# Mutational analysis of an antibody Fv against a metal-sensitive transcriptional regulator

The target was a metal-sensitive transcriptional regulator from the Terrabacteria group, or possibly one domain of it. The binding site was largely helical, included a short loop and was rich in charged side chains.

Target sequence: MHTETSSNIDESVATSSCHHSDSYAADKAKLLSRLARVEGQIRGIARMVEDDRYCVDILTQISAVNSSMQKIGLLLLEDHIRGCVVGAEGDDLDAKLDELNAAIARFTKSIG

Starting Fv: VH: EVQLVQSGAEVKKPGASVKVSCKASGYTFTKYSMYWVRQAPGQGLEWIGEIMFVLDSTNFNEKFKSRATLTVDTSTSTAYLELSSLRSEDTAVYYCARPHKDGYWGQGTLVTVSS VL: DIQMTQSPSSLSASVGDRVTITCKASQNVNSQLAWFQQKPGKAPKGLIYSANSLQSGVPSRFSGSGSGTDFTLTISSLQPEDFATYYCQQDYSSSITFGQGTKVEIK

Predicted structure:
């Protein structure tokens, strides 16, 4: 099924070997739902800071938001692997795997 | 002394709008968020929405998002709730509140919508 | 929206009794849970914030406990002035929601 996430402007631009605008299309609603939940949690943290609540409780909430963002990142990565690697062969597969490994390395460093 | 003083009772017909005011005193008005809650006769508390000065934003219960407007006049330290397209089920006491651990509430404003 | 379900809906107790009221959230709210008291004809009054922190001026017979999804308000020795309806409230998510209330009647 075609999704609204496709970009008509950039379909012809090949800036990397693993560039698929549709790689997470099937999960777009799920991704946006999770992001909306995170936005609400951030608003909840703002309420806590404004009210001078106990800093350890605020830190606990920040950790919960970080965990939620990490799960969103992993979902995107999983979708990219499925959308990028599926059906790739030969030199195209090698290029996509190289880009994927670089992306994984960057993401795992941000997790710490 | 923190006080939240609300405007007086209103009687409205279905389809009209109402604007309830909440005048704050005893603190720096823009330092704290303000939220609005209503309570229908014999019913529980229902959150309508909030204005957060720190985020320069408003946020609403989805049920009210299309009909409610929250505004402020910082020169008079007054918050306003406007609710449009009134129905009989909008009959309630409307409260403004400064949220959370030091929680201060207005005295409530009865809005009656007679069909 | 996070649904807040209180139990019981109402109760009757004698002066001096230990009273417990529970509040269950439909999803995790960590410790962003408050308790309010409302007497007839009056605005609500805050009792507990952050699940277990007592509001200024609230008698020590009131206490709160719990985290995540399951919370309890306890009145260790019920007094005549504790006749009221009690509400839990979460401010964790984008929308703030209240429990349906628990009416406490003094015998």
């Amino acid at each position: 099924m075609h999704t609204e996430t496709s970009s008509n402007i950039d379909e012809s631009v090949a800036t990397s070997s693993c560039h698929h605008s549709d790689s997470y299309a099937a999960d777009k609603a799920k991704l946006l739902s999770r992001l909306a939940r995170v936005e609400g949690q951030i608003r909840g943290i703002a309420r806590m800071v404004e009210d001078d609540r106990y800093c350890v409780d605020i830190l606990t909430q920040i950790s919960a938001v970080n965990s939620s963002m990490q799960k969103i990142g992993l979902l995107l990565l999983e979708d990219h692997i499925r959308g990028c690697v599926v059906g790739a062969e030969g030199d195209d597969l090698d290029a996509k795997l190289d880009e994927l490994n670089a992306a994984i390395a960057r993401f795992t460093k941000s997790i710490g | 002394e923190v006080q939240l003083v609300q405007s007086g009772a209103e009687v409205k017909k279905p389809g009209a709008s109402v604007k309830v005011s909440c005048k704050a005193s005893g603190y720096t008005f823009t330092k704290y968020s303000m939220y609005w809650v209503r309570q229908a006769p014999g019913q529980g508390l229902e959150w309508i929405g909030e204005i957060m000065f720190v985020l320069d934003s408003t946020n609403f219960n989805e049920k009210f998002k299309s009909r409610a407007t929250l505004t402020v006049d910082t020169s008079t330290s007054t918050a306003y709730l406007e609710l449009s397209s009134l129905r009989s089920e909008d009959t309630a006491v409307y409260y403004c509140a400064r949220p959370h651990k030091d929680g201060y509430w207005g005295q409530g404003t009865l809005v009656t919508v007679s069909s | 929206d996070i649904q807040m379900t209180q139990s019981p809906s109402s109760l009757s107790a004698s002066v001096g009794d230990r009273v417990t009221i529970t509040c269950k959230a439909s999803q995790n709210v960590n410790s962003q849970l408050a308790w309010f008291q409302q007497k007839p004809g009056k605005a609500p009054k805050g009792l507990i914030y952050s699940a277990n922190s007592l509001q200024s001026g609230v008698p020590s017979r009131f206490s709160g406990s719990g985290s995540g999804t399951d919370f309890t308000l306890t009145i260790s020795s019920l007094q005549p002035e504790d006749f009221a309806t009690y509400y839990c409230q979460q401010d964790y998510s984008s929308s703030i929601t209240f429990g349906q209330g628990t009416k406490v009647e003094i015998k």

Residues are numbered sequentially along each chain, without an antibody numbering scheme. All structures and binding effects were computed rather than measured. Each variant was built on the best design so far, termed the parent sequence.

## 1. Light-chain positions 32 and 93

With asparagine in place of both light-chain Gln32 and Ser93, the variant was predicted to be a stronger binder than the starting Fv. The shorter Asn32 still rested against target Met48 but gave up hydrogen bonds to Gly44 and Gln61. Position 93 kept its backbone hydrogen bond to target Arg47, and light-chain Tyr92 gained one to target Gln61. Neither mutation could be credited alone, and both were carried forward.

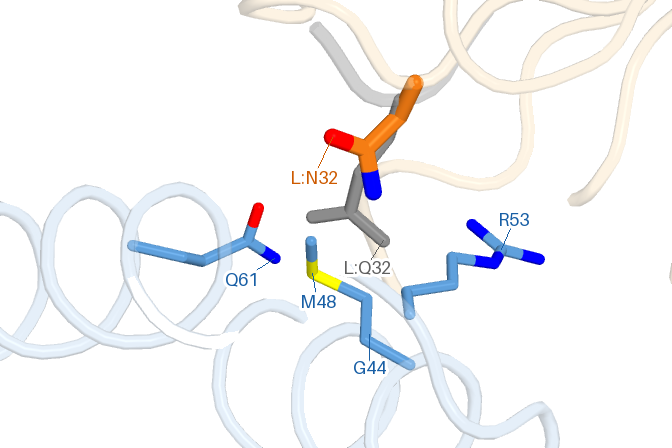
Asparagine (orange) in place of light-chain Gln32 (gray), with target Gly44, Met48, Arg53 and Gln61 in blue. In every panel, a dashed line is a polar contact in that particular model; the discussion ignores those that don't recur across predictions.

## 2. Heavy-chain positions 35 and 100, light-chain position 32

The variant with aspartate in place of heavy-chain Tyr35, arginine in place of heavy-chain His100 and threonine in place of light-chain Asn32 roughly kept its predicted affinity. The Tyr35 hydrogen bond to target Arg47 disappeared, perhaps offset by one from light-chain Asn30 to target Gln61. Thr32 preserved contact with target Met48. The parent sequence was retained.

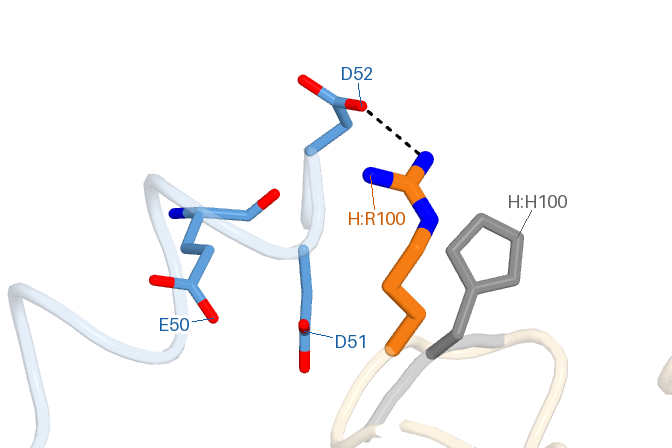
Arginine in place of heavy-chain His100, with target Glu50, Asp51 and Asp52.

## 3. Heavy-chain position 31, light-chain position 93

With arginine in place of heavy-chain Lys31 and threonine in place of light-chain Asn93, predicted affinity sank far below that of the parent sequence. Lys31 had only grazed target Glu50, and Asn93 had bonded to target Arg47 through its backbone. The variant could not be placed reliably, so contacts could not explain the drop.

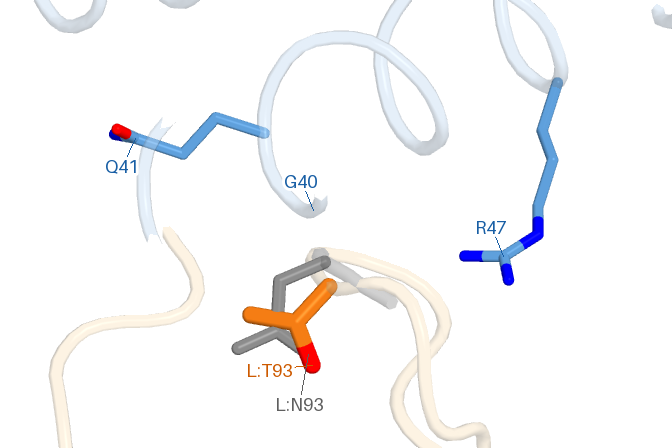
Threonine in place of light-chain Asn93, with target Gly40, Gln41 and Arg47.

## 4. Heavy-chain position 100, light-chain position 93

Arginine in place of heavy-chain His100 and serine in place of light-chain Asn93 gave a weaker predicted binder than the parent sequence. Histidine had brushed target Asp51, whereas arginine lay near target Arg53, suggesting charge repulsion. Ser93 kept the backbone bond to target Arg47, but neighbouring light-chain Ser94 lost its bond to target Gly40.

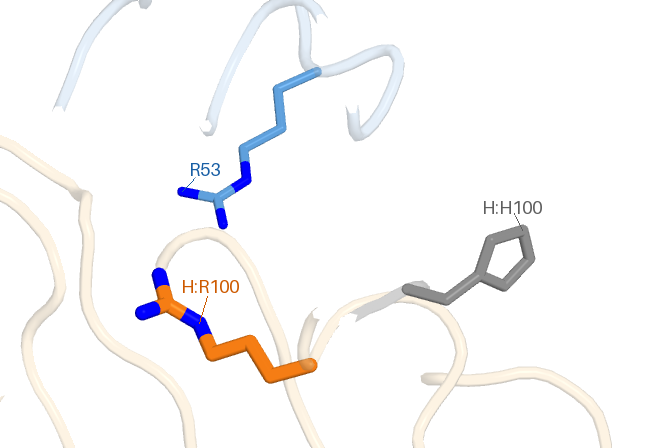
Arginine in place of heavy-chain His100, with target Arg53 and the old binder overlaid on the new pose.

## 5. Heavy-chain positions 33 and 35, light-chain position 94

The variant with aspartate in place of heavy-chain Ser33, phenylalanine in place of heavy-chain Tyr35 and glycine in place of light-chain Ser94 lost much predicted affinity. The original residues had hydrogen-bonded to target Glu50, Arg47 and Gly40. No dependable complex emerged, so repulsion from target Glu50 and loss of the tyrosine hydroxyl remained conjectural causes.

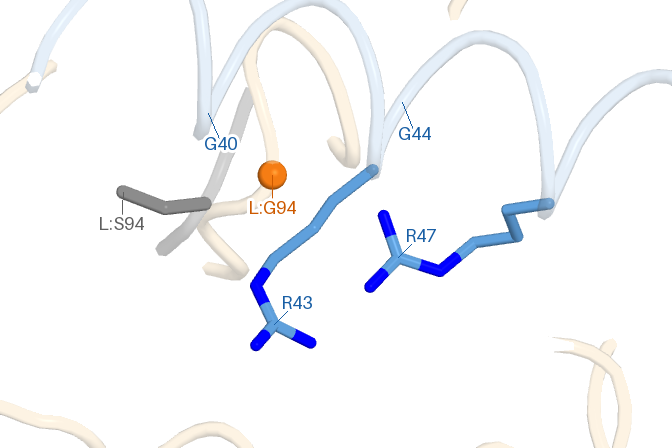
Glycine in place of light-chain Ser94, with target Gly40, Arg43, Gly44 and Arg47.

## 6. Heavy-chain position 50

With aspartate in place of heavy-chain Glu50, predicted affinity stayed about level with the parent sequence. The shorter acid formed its salt bridge with target Arg43 instead of Arg47, apparently an even exchange. The variant was not adopted.

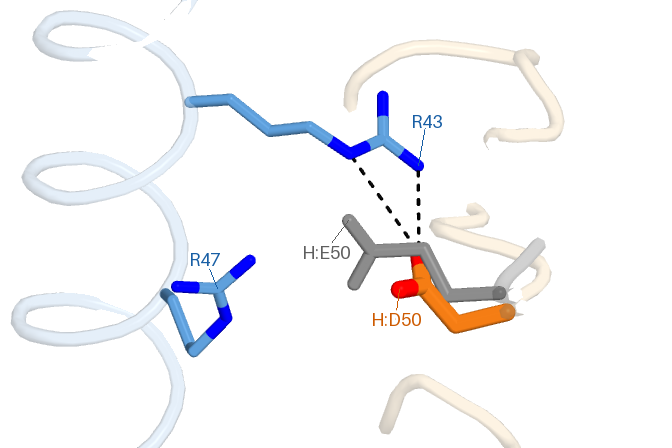
Aspartate in place of heavy-chain Glu50, with target Arg43 and Arg47.

## 7. Heavy-chain positions 50 and 99, light-chain position 29

Aspartate in place of heavy-chain Glu50, glycine in place of heavy-chain Pro99 and isoleucine in place of light-chain Val29 gave a stronger predicted binder than the parent sequence. The salt bridge again moved to target Arg43, while Gly99 and Ile29 made little or no contact. Hydrogen bonds appeared from heavy-chain His100 to target Asp52, and from light-chain Asn30 and Asn32 to target Gln61 and Arg53, respectively. Replacing the rigid proline may have let CDR-H3 settle differently, although that mutation was not isolated. All three were carried forward.

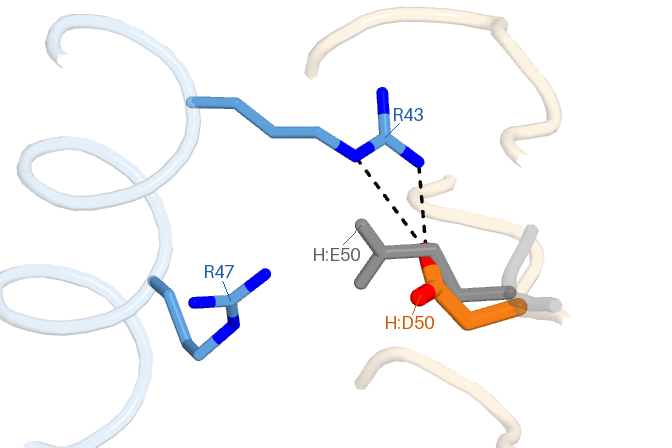
Aspartate in place of heavy-chain Glu50, with target Arg43 and Arg47.

## 8. Heavy-chain positions 32 and 59, light-chain position 32

The variant with alanine in place of heavy-chain Tyr32, tyrosine in place of heavy-chain Asn59 and aspartate in place of light-chain Asn32 lost predicted affinity sharply. Asp32 formed a salt bridge with target Arg53 but lacked the hydrogen bond to Gln61. Both mutated heavy-chain positions kept their contacts, yet heavy-chain His100 let go of target Asp51 and Asp52. The new charge pair apparently could not offset these losses.

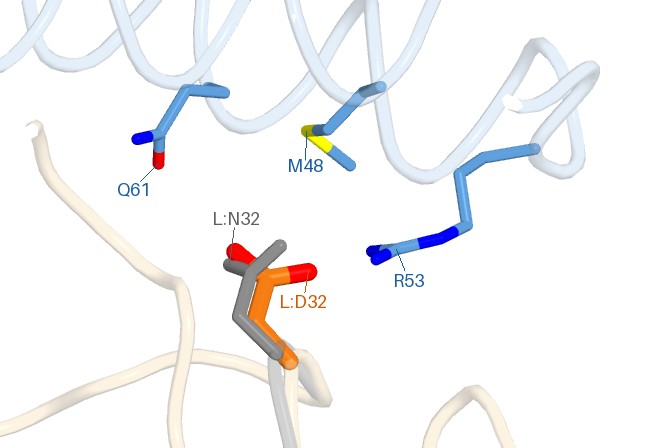
Aspartate in place of light-chain Asn32, with target Met48, Arg53 and Gln61.

## 9. Heavy-chain position 100, light-chain position 93

With tyrosine in place of heavy-chain His100 and serine in place of light-chain Asn93, computed affinity fell below that of the parent sequence. Tyrosine lay against target Arg53 without reproducing histidine's hydrogen bonds to Asp51 and Asp52. Ser93 retained its backbone bond, but light-chain Asn32 lost its bonds to target Arg53 and Gln61, suggesting a disturbed polar network.

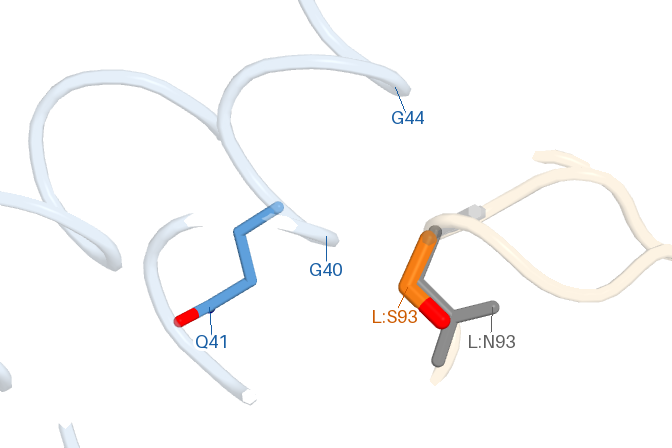
Serine in place of light-chain Asn93, with target Gly40, Gln41 and Gly44.

## 10. Heavy-chain position 101, light-chain positions 31 and 94

The variant with glycine in place of heavy-chain Lys101, threonine in place of light-chain Ser31 and arginine in place of light-chain Ser94 lost predicted affinity. Gly101 gave up glancing contacts with target Asp51 and Asp52, and Thr31 only skimmed target Asp57. Arg94 held target Gly40 but left Arg43, possibly through repulsion. Heavy-chain Tyr35 also lost its bond to target Arg47.

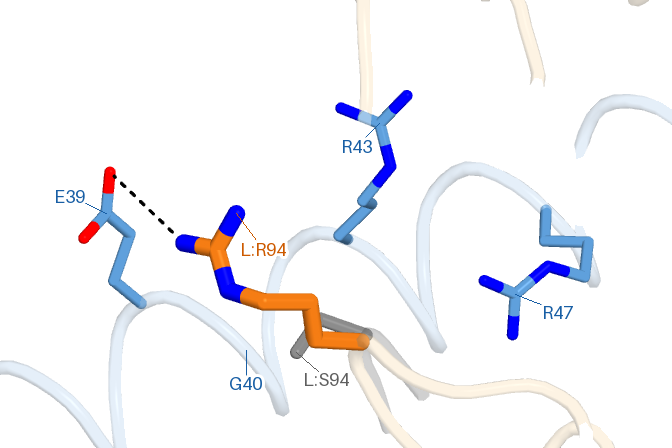
Arginine in place of light-chain Ser94, with target Glu39, Gly40, Arg43 and Arg47.

## 11. Light-chain position 30

With phenylalanine in place of light-chain Asn30, predicted affinity rose above that of the parent sequence. A hydrogen bond to target Gln61 gave way to packing across Thr60, Gln61 and Ala64. Covering this helical surface with an aromatic ring probably outweighed a polar bond for which water could compete. The mutation was carried forward.

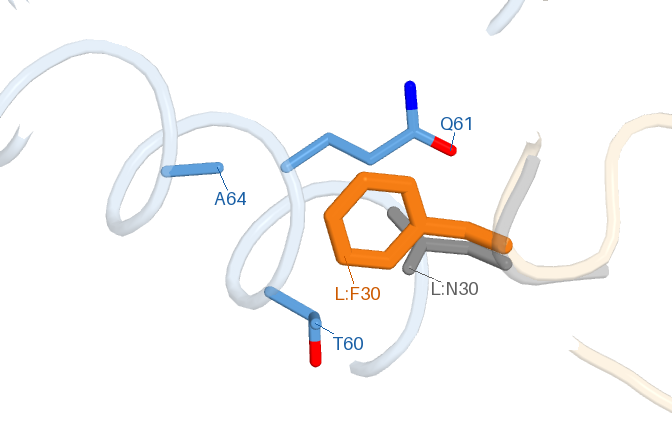
Phenylalanine in place of light-chain Asn30, with target Thr60, Gln61 and Ala64.

## 12. Light-chain positions 30 and 96

Glutamine in place of light-chain Phe30 and tryptophan in place of light-chain Ile96 gave a weaker predicted binder than the parent sequence. Glutamine only grazed the patch that the ring had covered, and tryptophan, like isoleucine, scarcely reached target Arg47. Lost packing probably contributed, as may the loss of light-chain Asn32 bonds to target Arg53 and Gln61.

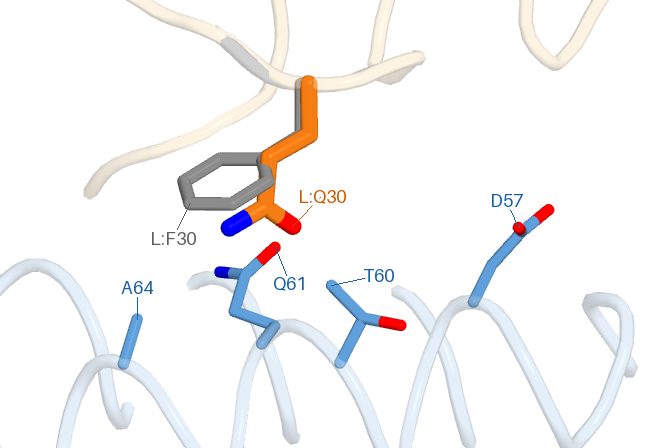
Glutamine in place of light-chain Phe30, with target Asp57, Thr60, Gln61 and Ala64.

## 13. Light-chain position 31

The variant with threonine in place of light-chain Ser31 roughly kept its modelled affinity. Both residues merely brushed target Asp57. Light-chain Asn32 lost its hydrogen bond to target Arg53, suggesting that this bond mattered little. The parent sequence was retained.

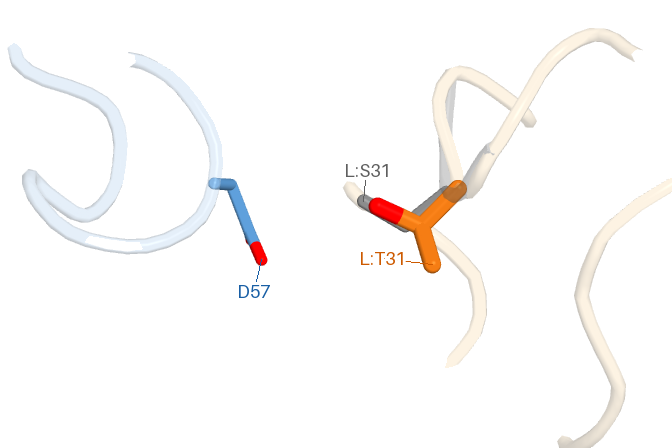
Threonine in place of light-chain Ser31, with target Asp57.

## 14. Heavy-chain position 32, light-chain position 30

With threonine in place of heavy-chain Tyr32 and serine in place of light-chain Phe30, predicted affinity sank below that of the parent sequence. Packing against target Glu50 and the patch around Thr60, respectively, dwindled to marginal contact. The small side chains apparently could not fill the space left by the rings, though their effects were not separated.

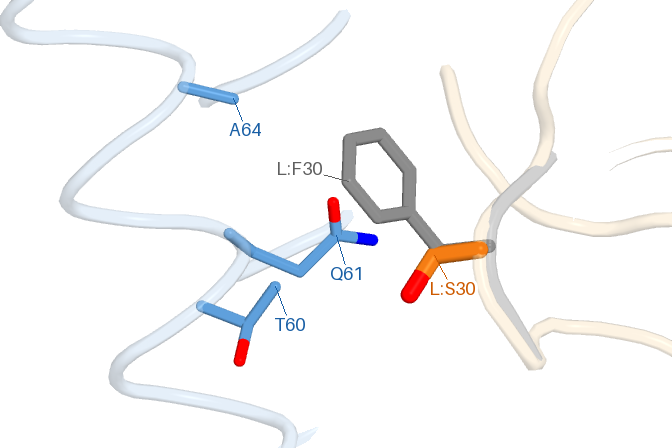
Serine in place of light-chain Phe30, with target Thr60, Gln61 and Ala64.

## 15. Light-chain position 32

With isoleucine in place of light-chain Asn32, the variant was predicted to be a far weaker binder than the parent sequence. Hydrogen bonds to target Arg53 and Gln61 were replaced by packing against Met48 and Gln61. The branched hydrocarbon may have left nearby polar groups without partners.

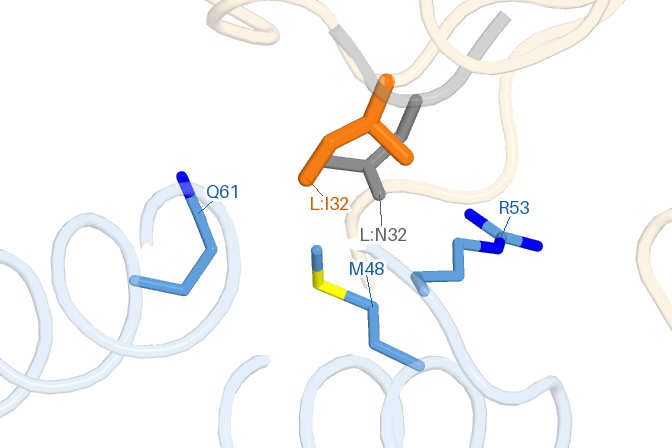
Isoleucine in place of light-chain Asn32, with target Met48, Arg53 and Gln61.

## 16. Heavy-chain position 32, light-chain positions 93 and 94

The variant with phenylalanine in place of heavy-chain Tyr32, isoleucine in place of light-chain Asn93 and alanine in place of light-chain Ser94 lost predicted affinity. Phe32 traded packing against target Glu50 for a backbone hydrogen bond. Ile93 lost contact with target Gly40, while Ala94 added contacts with target Gly40, Arg43 and Arg47. These mixed changes did not clearly explain the decline.

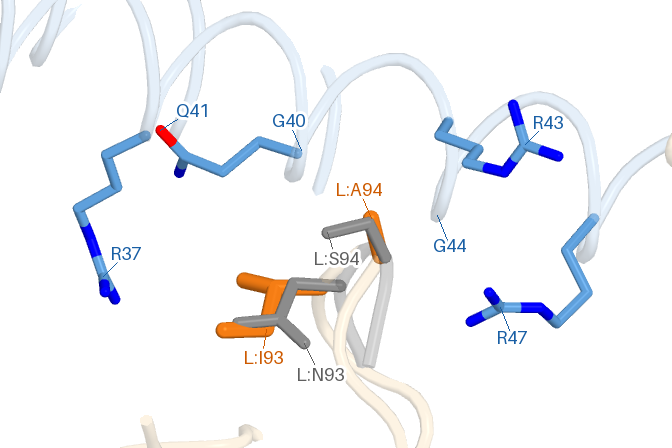
Isoleucine and alanine in place of light-chain Asn93 and Ser94, with target Gly40, Gln41, Arg43 and Arg47.

## 17. Light-chain position 91

With glutamate in place of light-chain Asp91, computed affinity fell below that of the parent sequence. Both acids contacted target Arg47, formed a salt bridge with Arg53 and lay near the like-charged Asp51. The contacts offered no explanation, although the longer side chain may have fitted less comfortably.

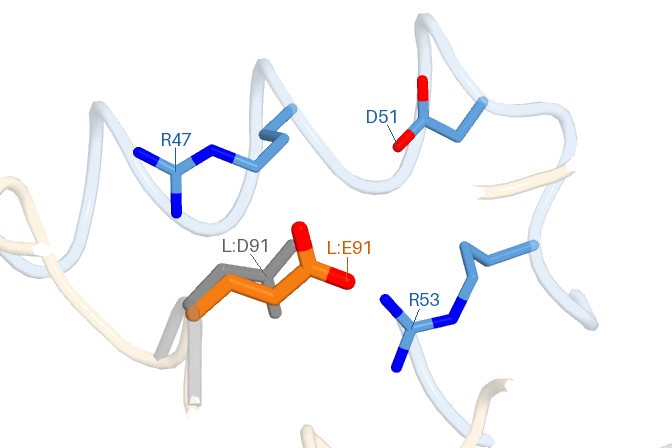
Glutamate in place of light-chain Asp91, with target Arg47, Asp51 and Arg53.

## Final design and target preferences

Variant 11 was the best design, predicted to bind far more strongly than the starting Fv, with moderate confidence in its modelled interface. It carried heavy-chain Asp50 and Gly99 and light-chain Ile29, Phe30, Asn32 and Asn93.

Final Fv: VH: EVQLVQSGAEVKKPGASVKVSCKASGYTFTKYSMYWVRQAPGQGLEWIGDIMFVLDSTNFNEKFKSRATLTVDTSTSTAYLELSSLRSEDTAVYYCARGHKDGYWGQGTLVTVSS VL: DIQMTQSPSSLSASVGDRVTITCKASQNIFSNLAWFQQKPGKAPKGLIYSANSLQSGVPSRFSGSGSGTDFTLTISSLQPEDFATYYCQQDYNSSITFGQGTKVEIK

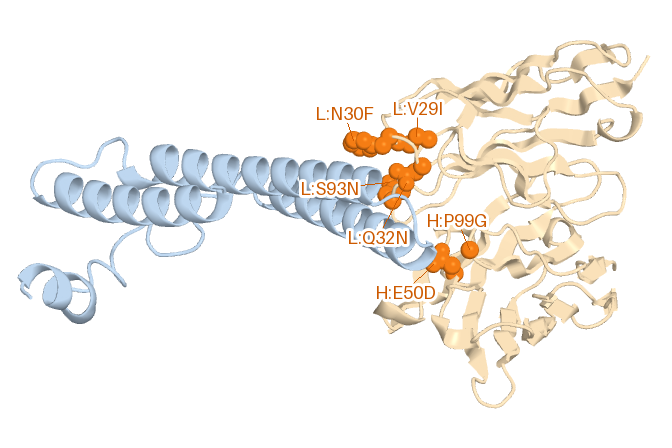
The final complex, with the target pale blue, the binder pale orange and side chains differing from the start as orange spheres.

In the final model, heavy-chain Asp50, Met52, Leu55, Ser57 and Asn59 surrounded target Arg43, while heavy-chain Tyr32 and Ser33 held target Glu50. Heavy-chain Tyr35 and Met52 and light-chain Asp91 and Asn93 engaged target Arg47, and light-chain Tyr92 spanned target Gln41 and Gln61.

The predictions most clearly favored three light-chain features: an aromatic ring at position 30 over target Thr60, Gln61 and Ala64; a compact, neutral polar residue at 32; and the shorter acid at 91, facing target Arg53. Either acid served at heavy-chain position 50. Support for heavy-chain Gly99 and His100 and light-chain Asn93 and Ser94 came only from combined mutations. The predictions disfavored hydrophobic isoleucine at light-chain position 32 and, less certainly, polar replacements for light-chain Phe30 or new positive charge beside the target's arginines.